A tryptophan sits on a helix of the target, an IraD/Gp25-like domain-containing protein from Actinomycetes. It shares the binding site with a phenylalanine on a loop, a tyrosine on a strand and a stretch of loop near the end of the chain.

Target sequence: MTNPDLIGSGWAFPGQITPGGSVRLVTGAEEIDAALRMILSTAPGERLMRPDFGCAMWEQVFAPVDANTLGLIEQSVRDAITRWEPRVEATTVQALAAGDGARVDIEIAYRVVATNDYRNLVYPFYVIPHEEPAP

The starting design is a helical minibinder of 72 residues: SPEEALERFLRYLKRFRREARERGITTEEEFARFFDDFLEENREFADLIRLIYPNLSLEFIQRRLWEQLRQQ

Predicted starting complex, target first:
Amino acid sequence: MTNPDLIGSGWAFPGQITPGGSVRLVTGAEEIDAALRMILSTAPGERLMRPDFGCAMWEQVFAPVDANTLGLIEQSVRDAITRWEPRVEATTVQALAAGDGARVDIEIAYRVVATNDYRNLVYPFYVIPHEEPAP
Amino acid sequence: SPEEALERFLRYLKRFRREARERGITTEEEFARFFDDFLEENREFADLIRLIYPNLSLEFIQRRLWEQLRQQ
């Protein structure tokens, strides 16, 4: 059996095979985008091996979509990116109600620290709406 | 697509809530049994929950849906 600790140490090749490290930054913007989406799609406590990993915005999944909820989502997203993705600096985070109120579009503008590139992504967050009163 | 998945999820959710009201459910234990039965009878709904909310337990979703029903 291969020793997993050796794979995770980044000693295999210069700039290669460092599963836990960020030395493979040369894989580019798509890898950073995927890492950000992984953070946003994970609720803290979901992963037994990494219980604090993720984004606290999932505490809002049953909340009404109002200004307070949108603000809590924005702050949770900024906090999660700051903690879990050190390769970027979030410059703005906006949570915007979309459609019929079940969807919140999270617009994130960020700077890639190593390259000073400015990028953005939109993450759809779906609330579970309250039942509307019956007619 | 994600939009289609959400639309199907919302249709199942509406039907689930309607059937819960029709049954006259008054206790959380009765609600939990109905929720489990509904998911077994409608496996696409269970699949959609896992797809859209992979990070939420079914128990959490069940309790919150019960709290909402009880408040009406």

The structures and the effects on binding are all computational predictions and have not been measured experimentally.

At the start, the binder's helix 1 meets target R103, Y126, P129 and E131. The end of helix 3 and the following loop cover target W58, V61 and Y126 through I128, while helix 4 lies against target F62. Each variant is made from the best design so far, the incumbent, and compared with it.

What does the pair Y53L/F60R do to the starting design?

Result: It ranks worse. Binder Y53 normally rests against target V61, Y126 and I128 and hydrogen bonds to the backbone of Y126 and V127, while binder F60 meets target F62. The variant has no reliable pose. Losing aromatic packing is a plausible cause, but either mutation could be responsible.

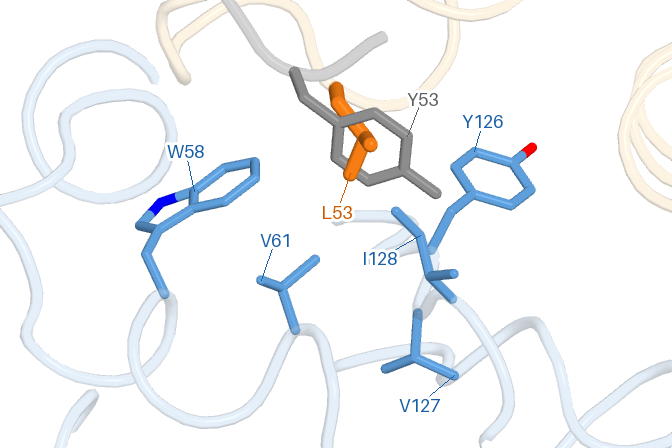
Y53L near target V61, Y126 and I128, with the old side chain gray, the new one orange and target residues blue. Throughout, dashed lines are the polar contacts of just the one model drawn; the text counts only contacts that most of the models share.

How does N55H fare in the same binder loop?

Result: The ranking hardly moves, and N55 stays. Asparagine leans on target W58, whereas histidine hydrogen bonds to target S41 and touches both S41 and E46. One set of contacts seems to be traded for another of similar value.

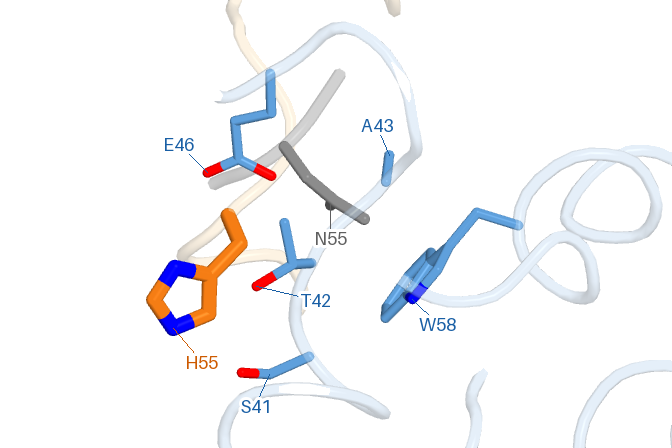
N55H beside target S41, E46 and W58.

What happens with L10V/Y53D?

Result: This variant ranks far worse. In the incumbent, binder L10 touches target P129 and Y53 fills the patch around target V61, Y126 and I128. The variant cannot be placed with confidence. Burying a charged aspartate there would probably be costly, though its effect is not separated from that of L10V.

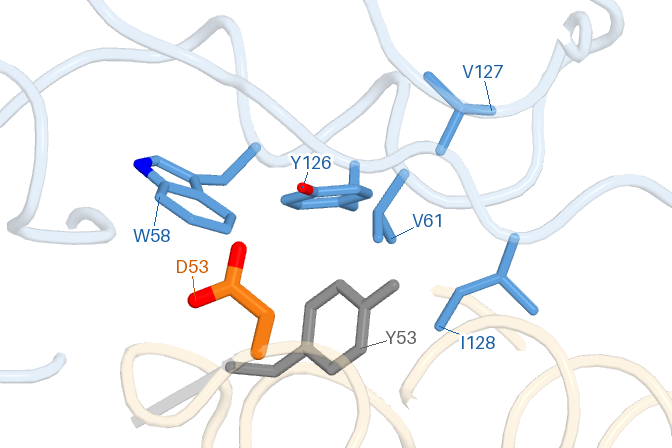
Y53D among target V61, Y126 and I128.

Does Q72R, at the binder's last residue, make a difference?

Result: It ranks about the same and is not kept. Glutamine only grazes target E131, while arginine hydrogen bonds to that residue's backbone. A bond between two chain ends, both probably mobile and exposed to water, may be worth little.

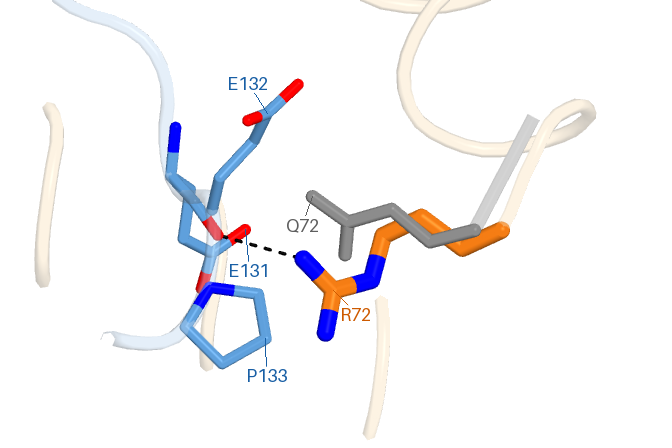
Q72R near target E131, E132 and P133, with the old binder laid onto the new pose.

What about R17H/R64D?

Result: The pair ranks far worse. Binder R17 hydrogen bonds to the backbone of target P129 and lies along E131, and binder R64 rests on target F62. No trustworthy pose shows what replaces these contacts. Histidine may lack the reach, or aspartate may sit poorly beside an aromatic ring, or both.

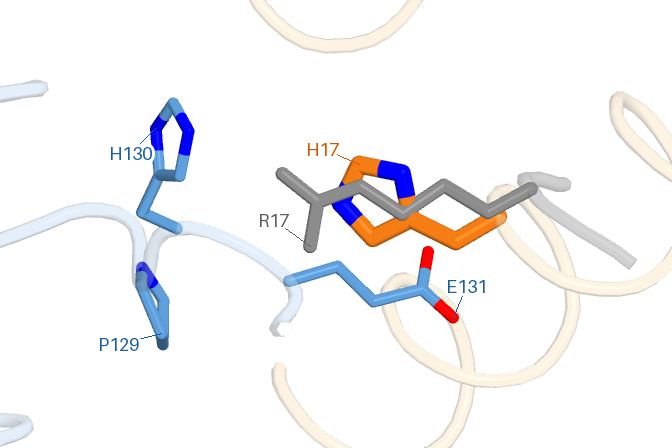
R17H facing target P129, H130 and E131.

Where does I52F/F60Y land?

Result: It ranks better and becomes the incumbent. Binder position 52 still contacts target Y126, and position 60 still contacts target F62, but binder L6 and L10 now also reach target A102. A ring at 52 may fit the tyrosine better than a branched side chain does, although this variant alone cannot divide the credit.

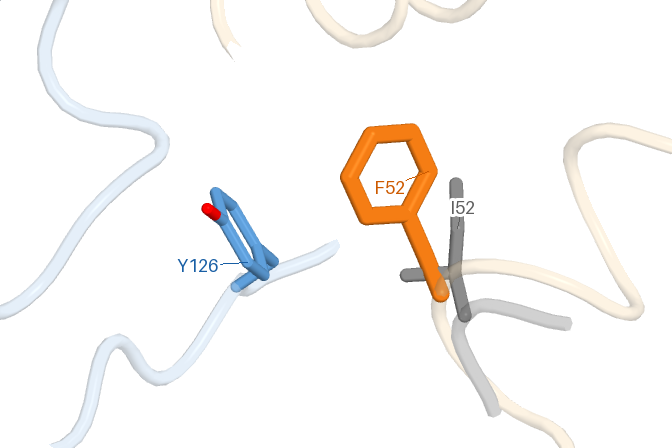
I52F against target Y126.

What does L10V do by itself?

Result: The design ranks worse, so L10 stays. Leucine spans target A102 and P129, while the shorter valine reaches only P129. Binder E3 also loses its salt bridge to target R103, and binder Q68 its contact with target H130. Leucine's extra length appears to help seat helix 1.

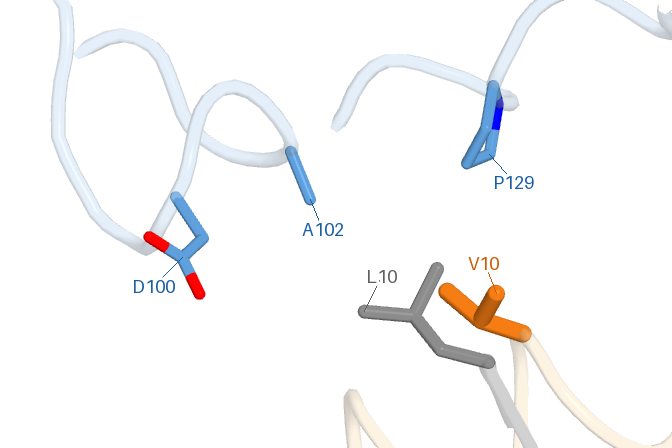
L10V near target A102 and P129.

What follows when Y53F removes a hydroxyl group?

Result: The variant ranks better, and F53 is carried forward. The hydrogen bonds to the backbone of target Y126 and V127 disappear, as does the salt bridge from binder E3 to target R103. The ring keeps its packing with target V61, Y126 and I128 and adds V127. Perhaps the hydroxyl's bonds do not repay the cost of taking it out of water.

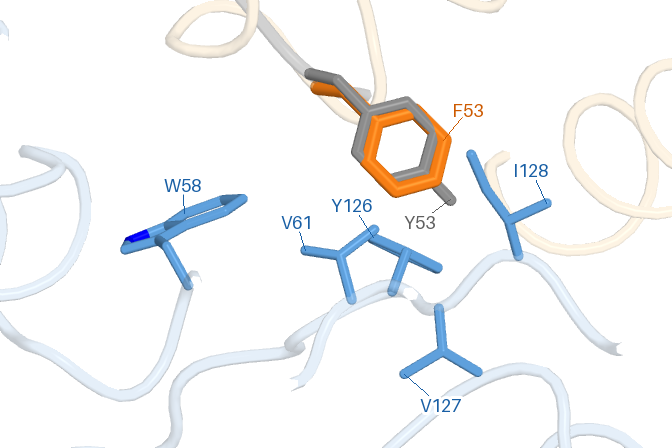
Y53F among target V61, Y126, V127 and I128.

How does the design respond to R64G in helix 4?

Result: It ranks better, making this the new incumbent. Arginine lies against target F62, which glycine scarcely reaches. Elsewhere, binder F9 and L13 gain contact with target I128, and binder Q68 hydrogen bonds to the backbone of target F62. Glycine usually destabilizes helices, so the benefit may be indirect, through a small shift in how the binder sits.

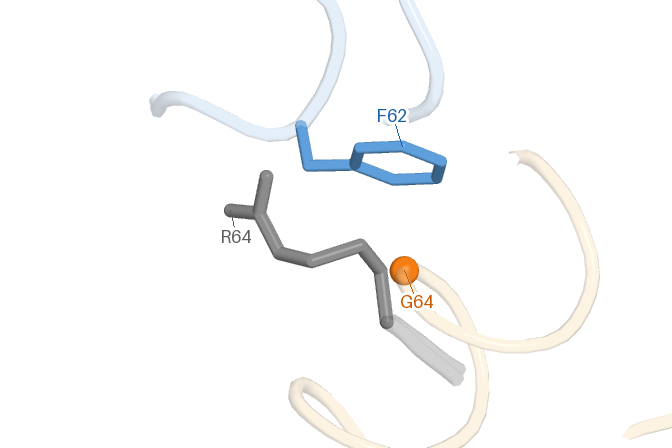
R64G next to target F62.

What if F52I restores the starting isoleucine?

Result: The reversal ranks worse, and F52 remains. Both side chains touch target Y126, but with isoleucine, binder L13 loses target I128 and binder F53 loses target V127. This isolates one half of the earlier I52F/F60Y pair and suggests that the ring contributes in its own right.

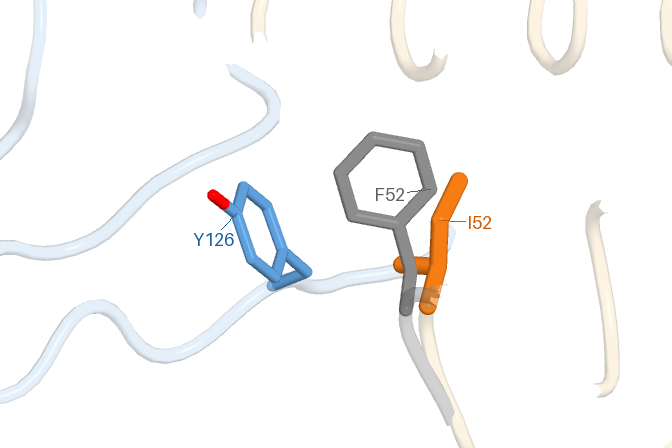
F52I beside target Y126.

What does a proline in the binder loop, N55P, bring?

Result: This variant ranks better and takes over as incumbent. Asparagine by now touches target W58 and hydrogen bonds to the backbone of S41. Proline gives up the bond and nestles against target S41, T42, A43 and W58. The broader packing, perhaps with a stiffer loop, seems to outweigh the contacts lost between binder F9 and target I128 and between binder Q68 and target F62.

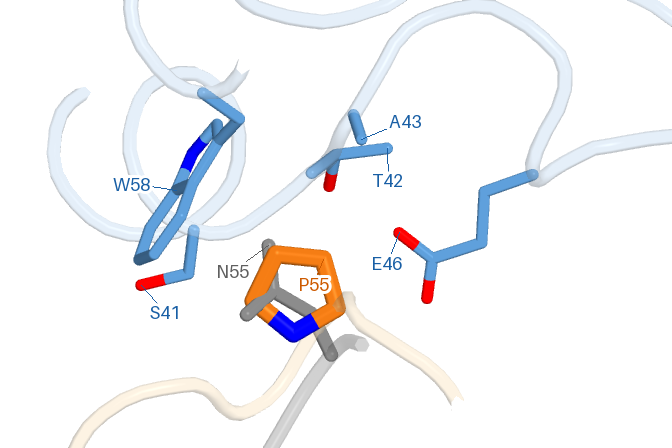
N55P with target S41, T42, A43 and W58.

How does the larger ring of F53W compare?

Result: The two rank about level, and F53 is retained. Tryptophan adds target W58 and a hydrogen bond to the backbone of Y126, but no longer touches V127. Binder Q68 regains target F62, while binder L10 and L13 lose target A102 and I128, respectively. The gains and losses may simply cancel.

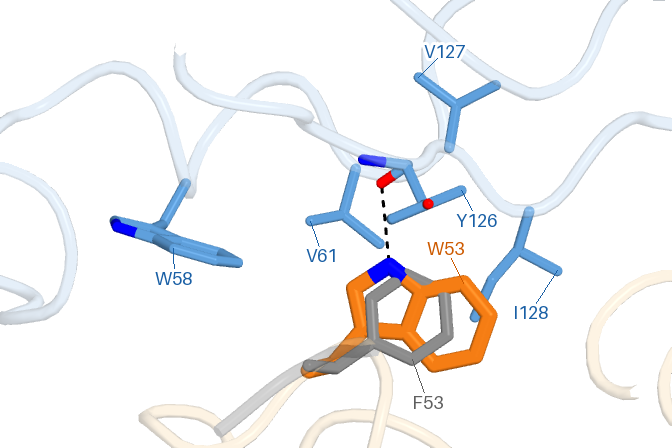
F53W among target W58, V61, Y126 and I128.

What happens when G64R puts the arginine back?

Result: The rank is essentially unchanged, so G64 stays. Arginine again rests on target F62 and binder F9 regains target I128, but binder Y60 loses F62, and binder I61 and Q68 lose their contacts with I128. Glycine's earlier advantage does not reappear with P55 present, so it may depend on the surrounding design.

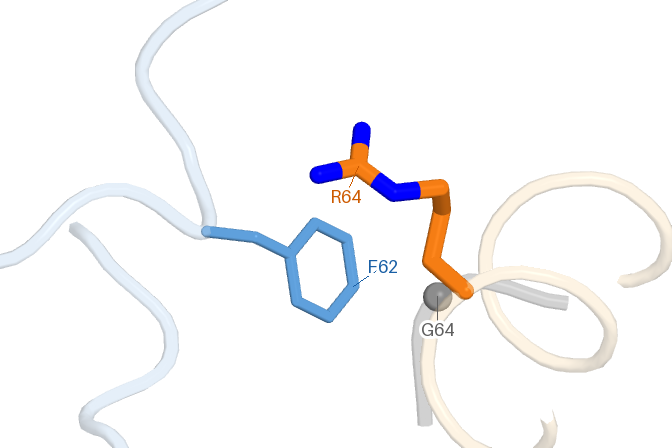
G64R alongside target F62.

How does the combination R17K/G64F fare?

Result: It ranks far worse. Lysine hydrogen bonds to the backbone of target P129 and H130 but lacks arginine's packing against E131. Phenylalanine makes contact with target F62, and binder Q68 loses its bond to the backbone of target I128. These modest changes do not readily explain so large a drop. Both variants that replace R17 fare badly, but both also alter position 64.

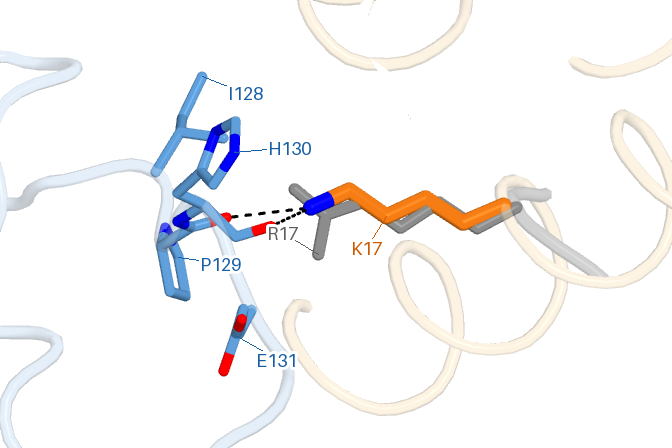
R17K facing target P129, H130 and E131.

Does P2M, at the start of helix 1, matter?

Result: It ranks on a par with the incumbent and is left behind. Proline only brushes target Y126, and methionine makes fuller contact. With binder L6, F52 and F53 already around that tyrosine, another neighbor may add little.

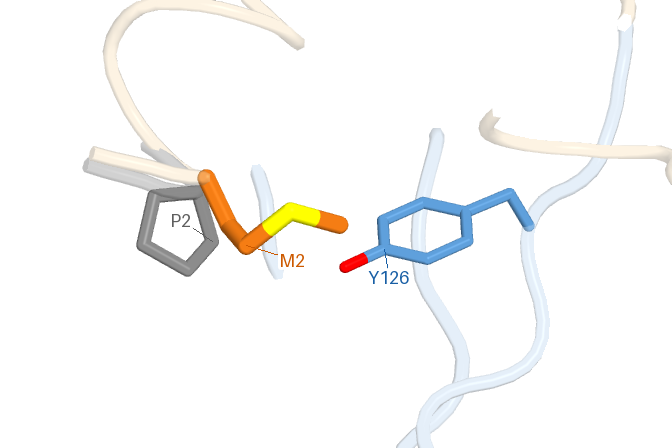
P2M near target Y126.

What is the effect of removing a side chain with F52G?

Result: The variant ranks worse. Glycine makes only glancing contact with target W58 and Y126. Binder F9 picks up target I128 and binder F53 picks up target W58, but these apparently do not make up for the missing ring against Y126.

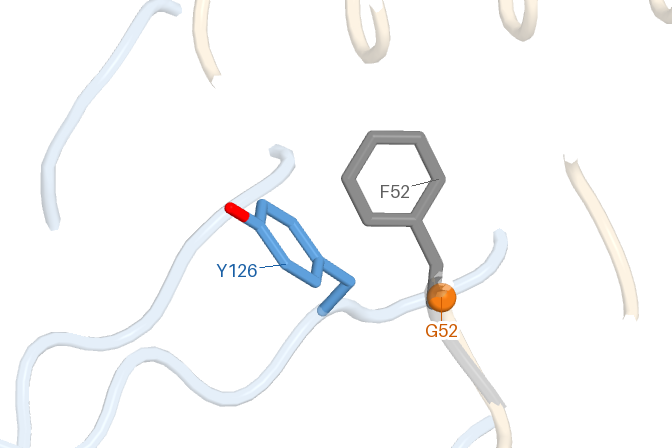
F52G opposite target Y126.

How does L65I, a swap between isomers, turn out?

Result: The ranking stays much as it is, and L65 is kept. Leucine contacts target F62, whereas isoleucine contacts target I128. Exchanging one hydrophobic partner for another looks like an even trade.

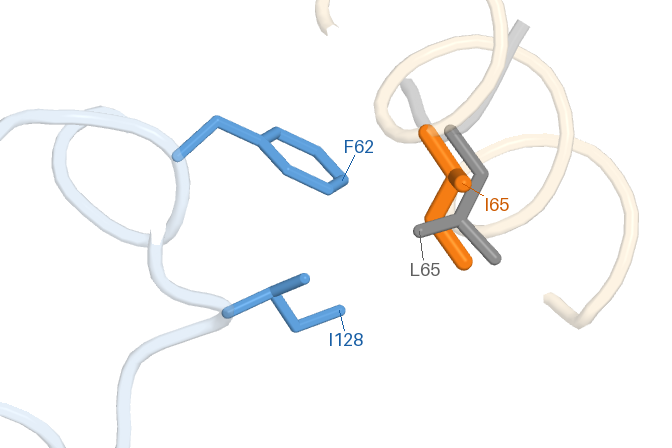
L65I with target F62 and I128.

And what of F52V?

Result: Valine ranks far worse. Like phenylalanine, it touches target Y126. Binder L13 loses target I128, while binder E3, F9 and Q68 gain contacts with target R103, I128 and H130, respectively. The contacts do not explain why valine costs more than glycine. Size alone cannot either, so shape may matter here.

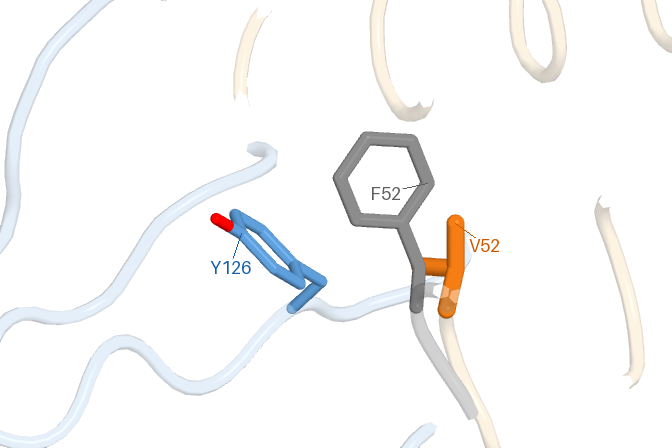
F52V against target Y126.

What does L56H change in the binder loop?

Result: It ranks about even, and the incumbent stands. Histidine keeps leucine's contacts with target W58 and V61 and adds a hydrogen bond to the W58 backbone. Binder F9 also gains target I128, and binder I61 gains target F62. The cost of partly burying a polar ring may offset these additions.

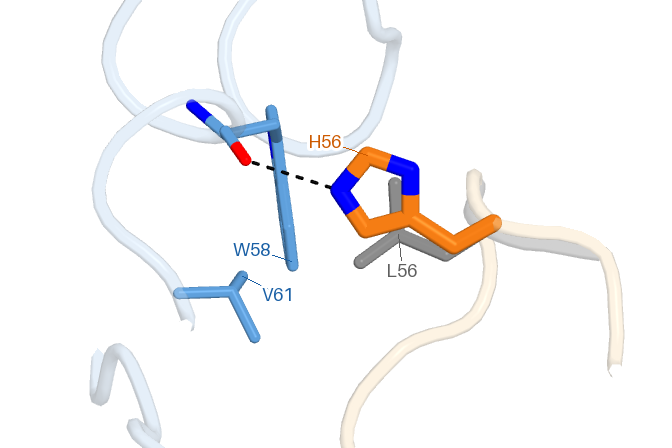
L56H beside target W58 and V61.

The best design overall carries I52F/Y53F/N55P/F60Y/R64G. It ranks far better than the start, and its interface is predicted with confidence.

Final sequence: SPEEALERFLRYLKRFRREARERGITTEEEFARFFDDFLEENREFADLIRLFFPPLSLEYIQRGLWEQLRQQ

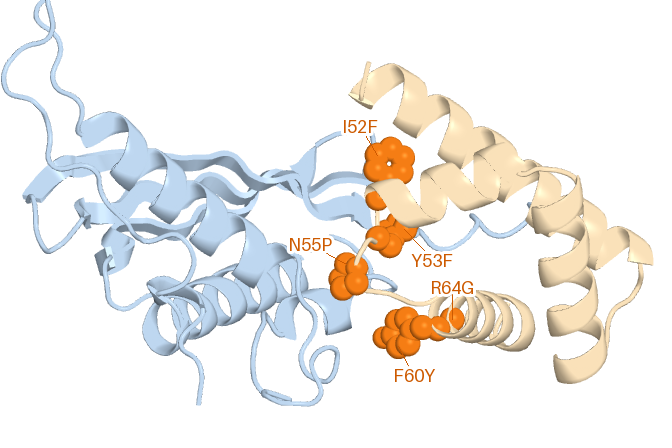
The final complex, with the target pale blue, the binder pale orange and the side chains that differ from the start as orange spheres.

The predictions favor a binder with a hydrophobic, aromatic center. At binder position 52, against target Y126, phenylalanine outranks isoleucine, valine and glycine. At 53, over target V61 and Y126 through I128, phenylalanine beats tyrosine, and tryptophan does about as well as phenylalanine. Proline is favored at 55, against target S41 through A43 and W58, while 56 accepts leucine or histidine.

On helix 1, the models prefer leucine to valine at 10, where it spans target A102 and P129. Binder L6 and L13 extend that hydrophobic face, and R17 and R21 meet the target loop around E131. Keeping R17 is prudent, although it is never changed alone. On helix 4, binder Y60 and L65 cover target F62, and binder I61 and Q68 meet target I128. The separate value of Y60 is unknown, and glycine and arginine rank alike at 64 in the final setting.

The predictions argue against small or branched side chains at 52 and a shorter one at 10. They also caution, from paired mutations only, against leucine or aspartate at 53 and against replacing R17 while placing aspartate or phenylalanine at 64. Extra hydrogen bonds and contacts at the binder's ends bring no clear predicted gain, so the priority is a close nonpolar fit around target W58, V61 and Y126 through I128.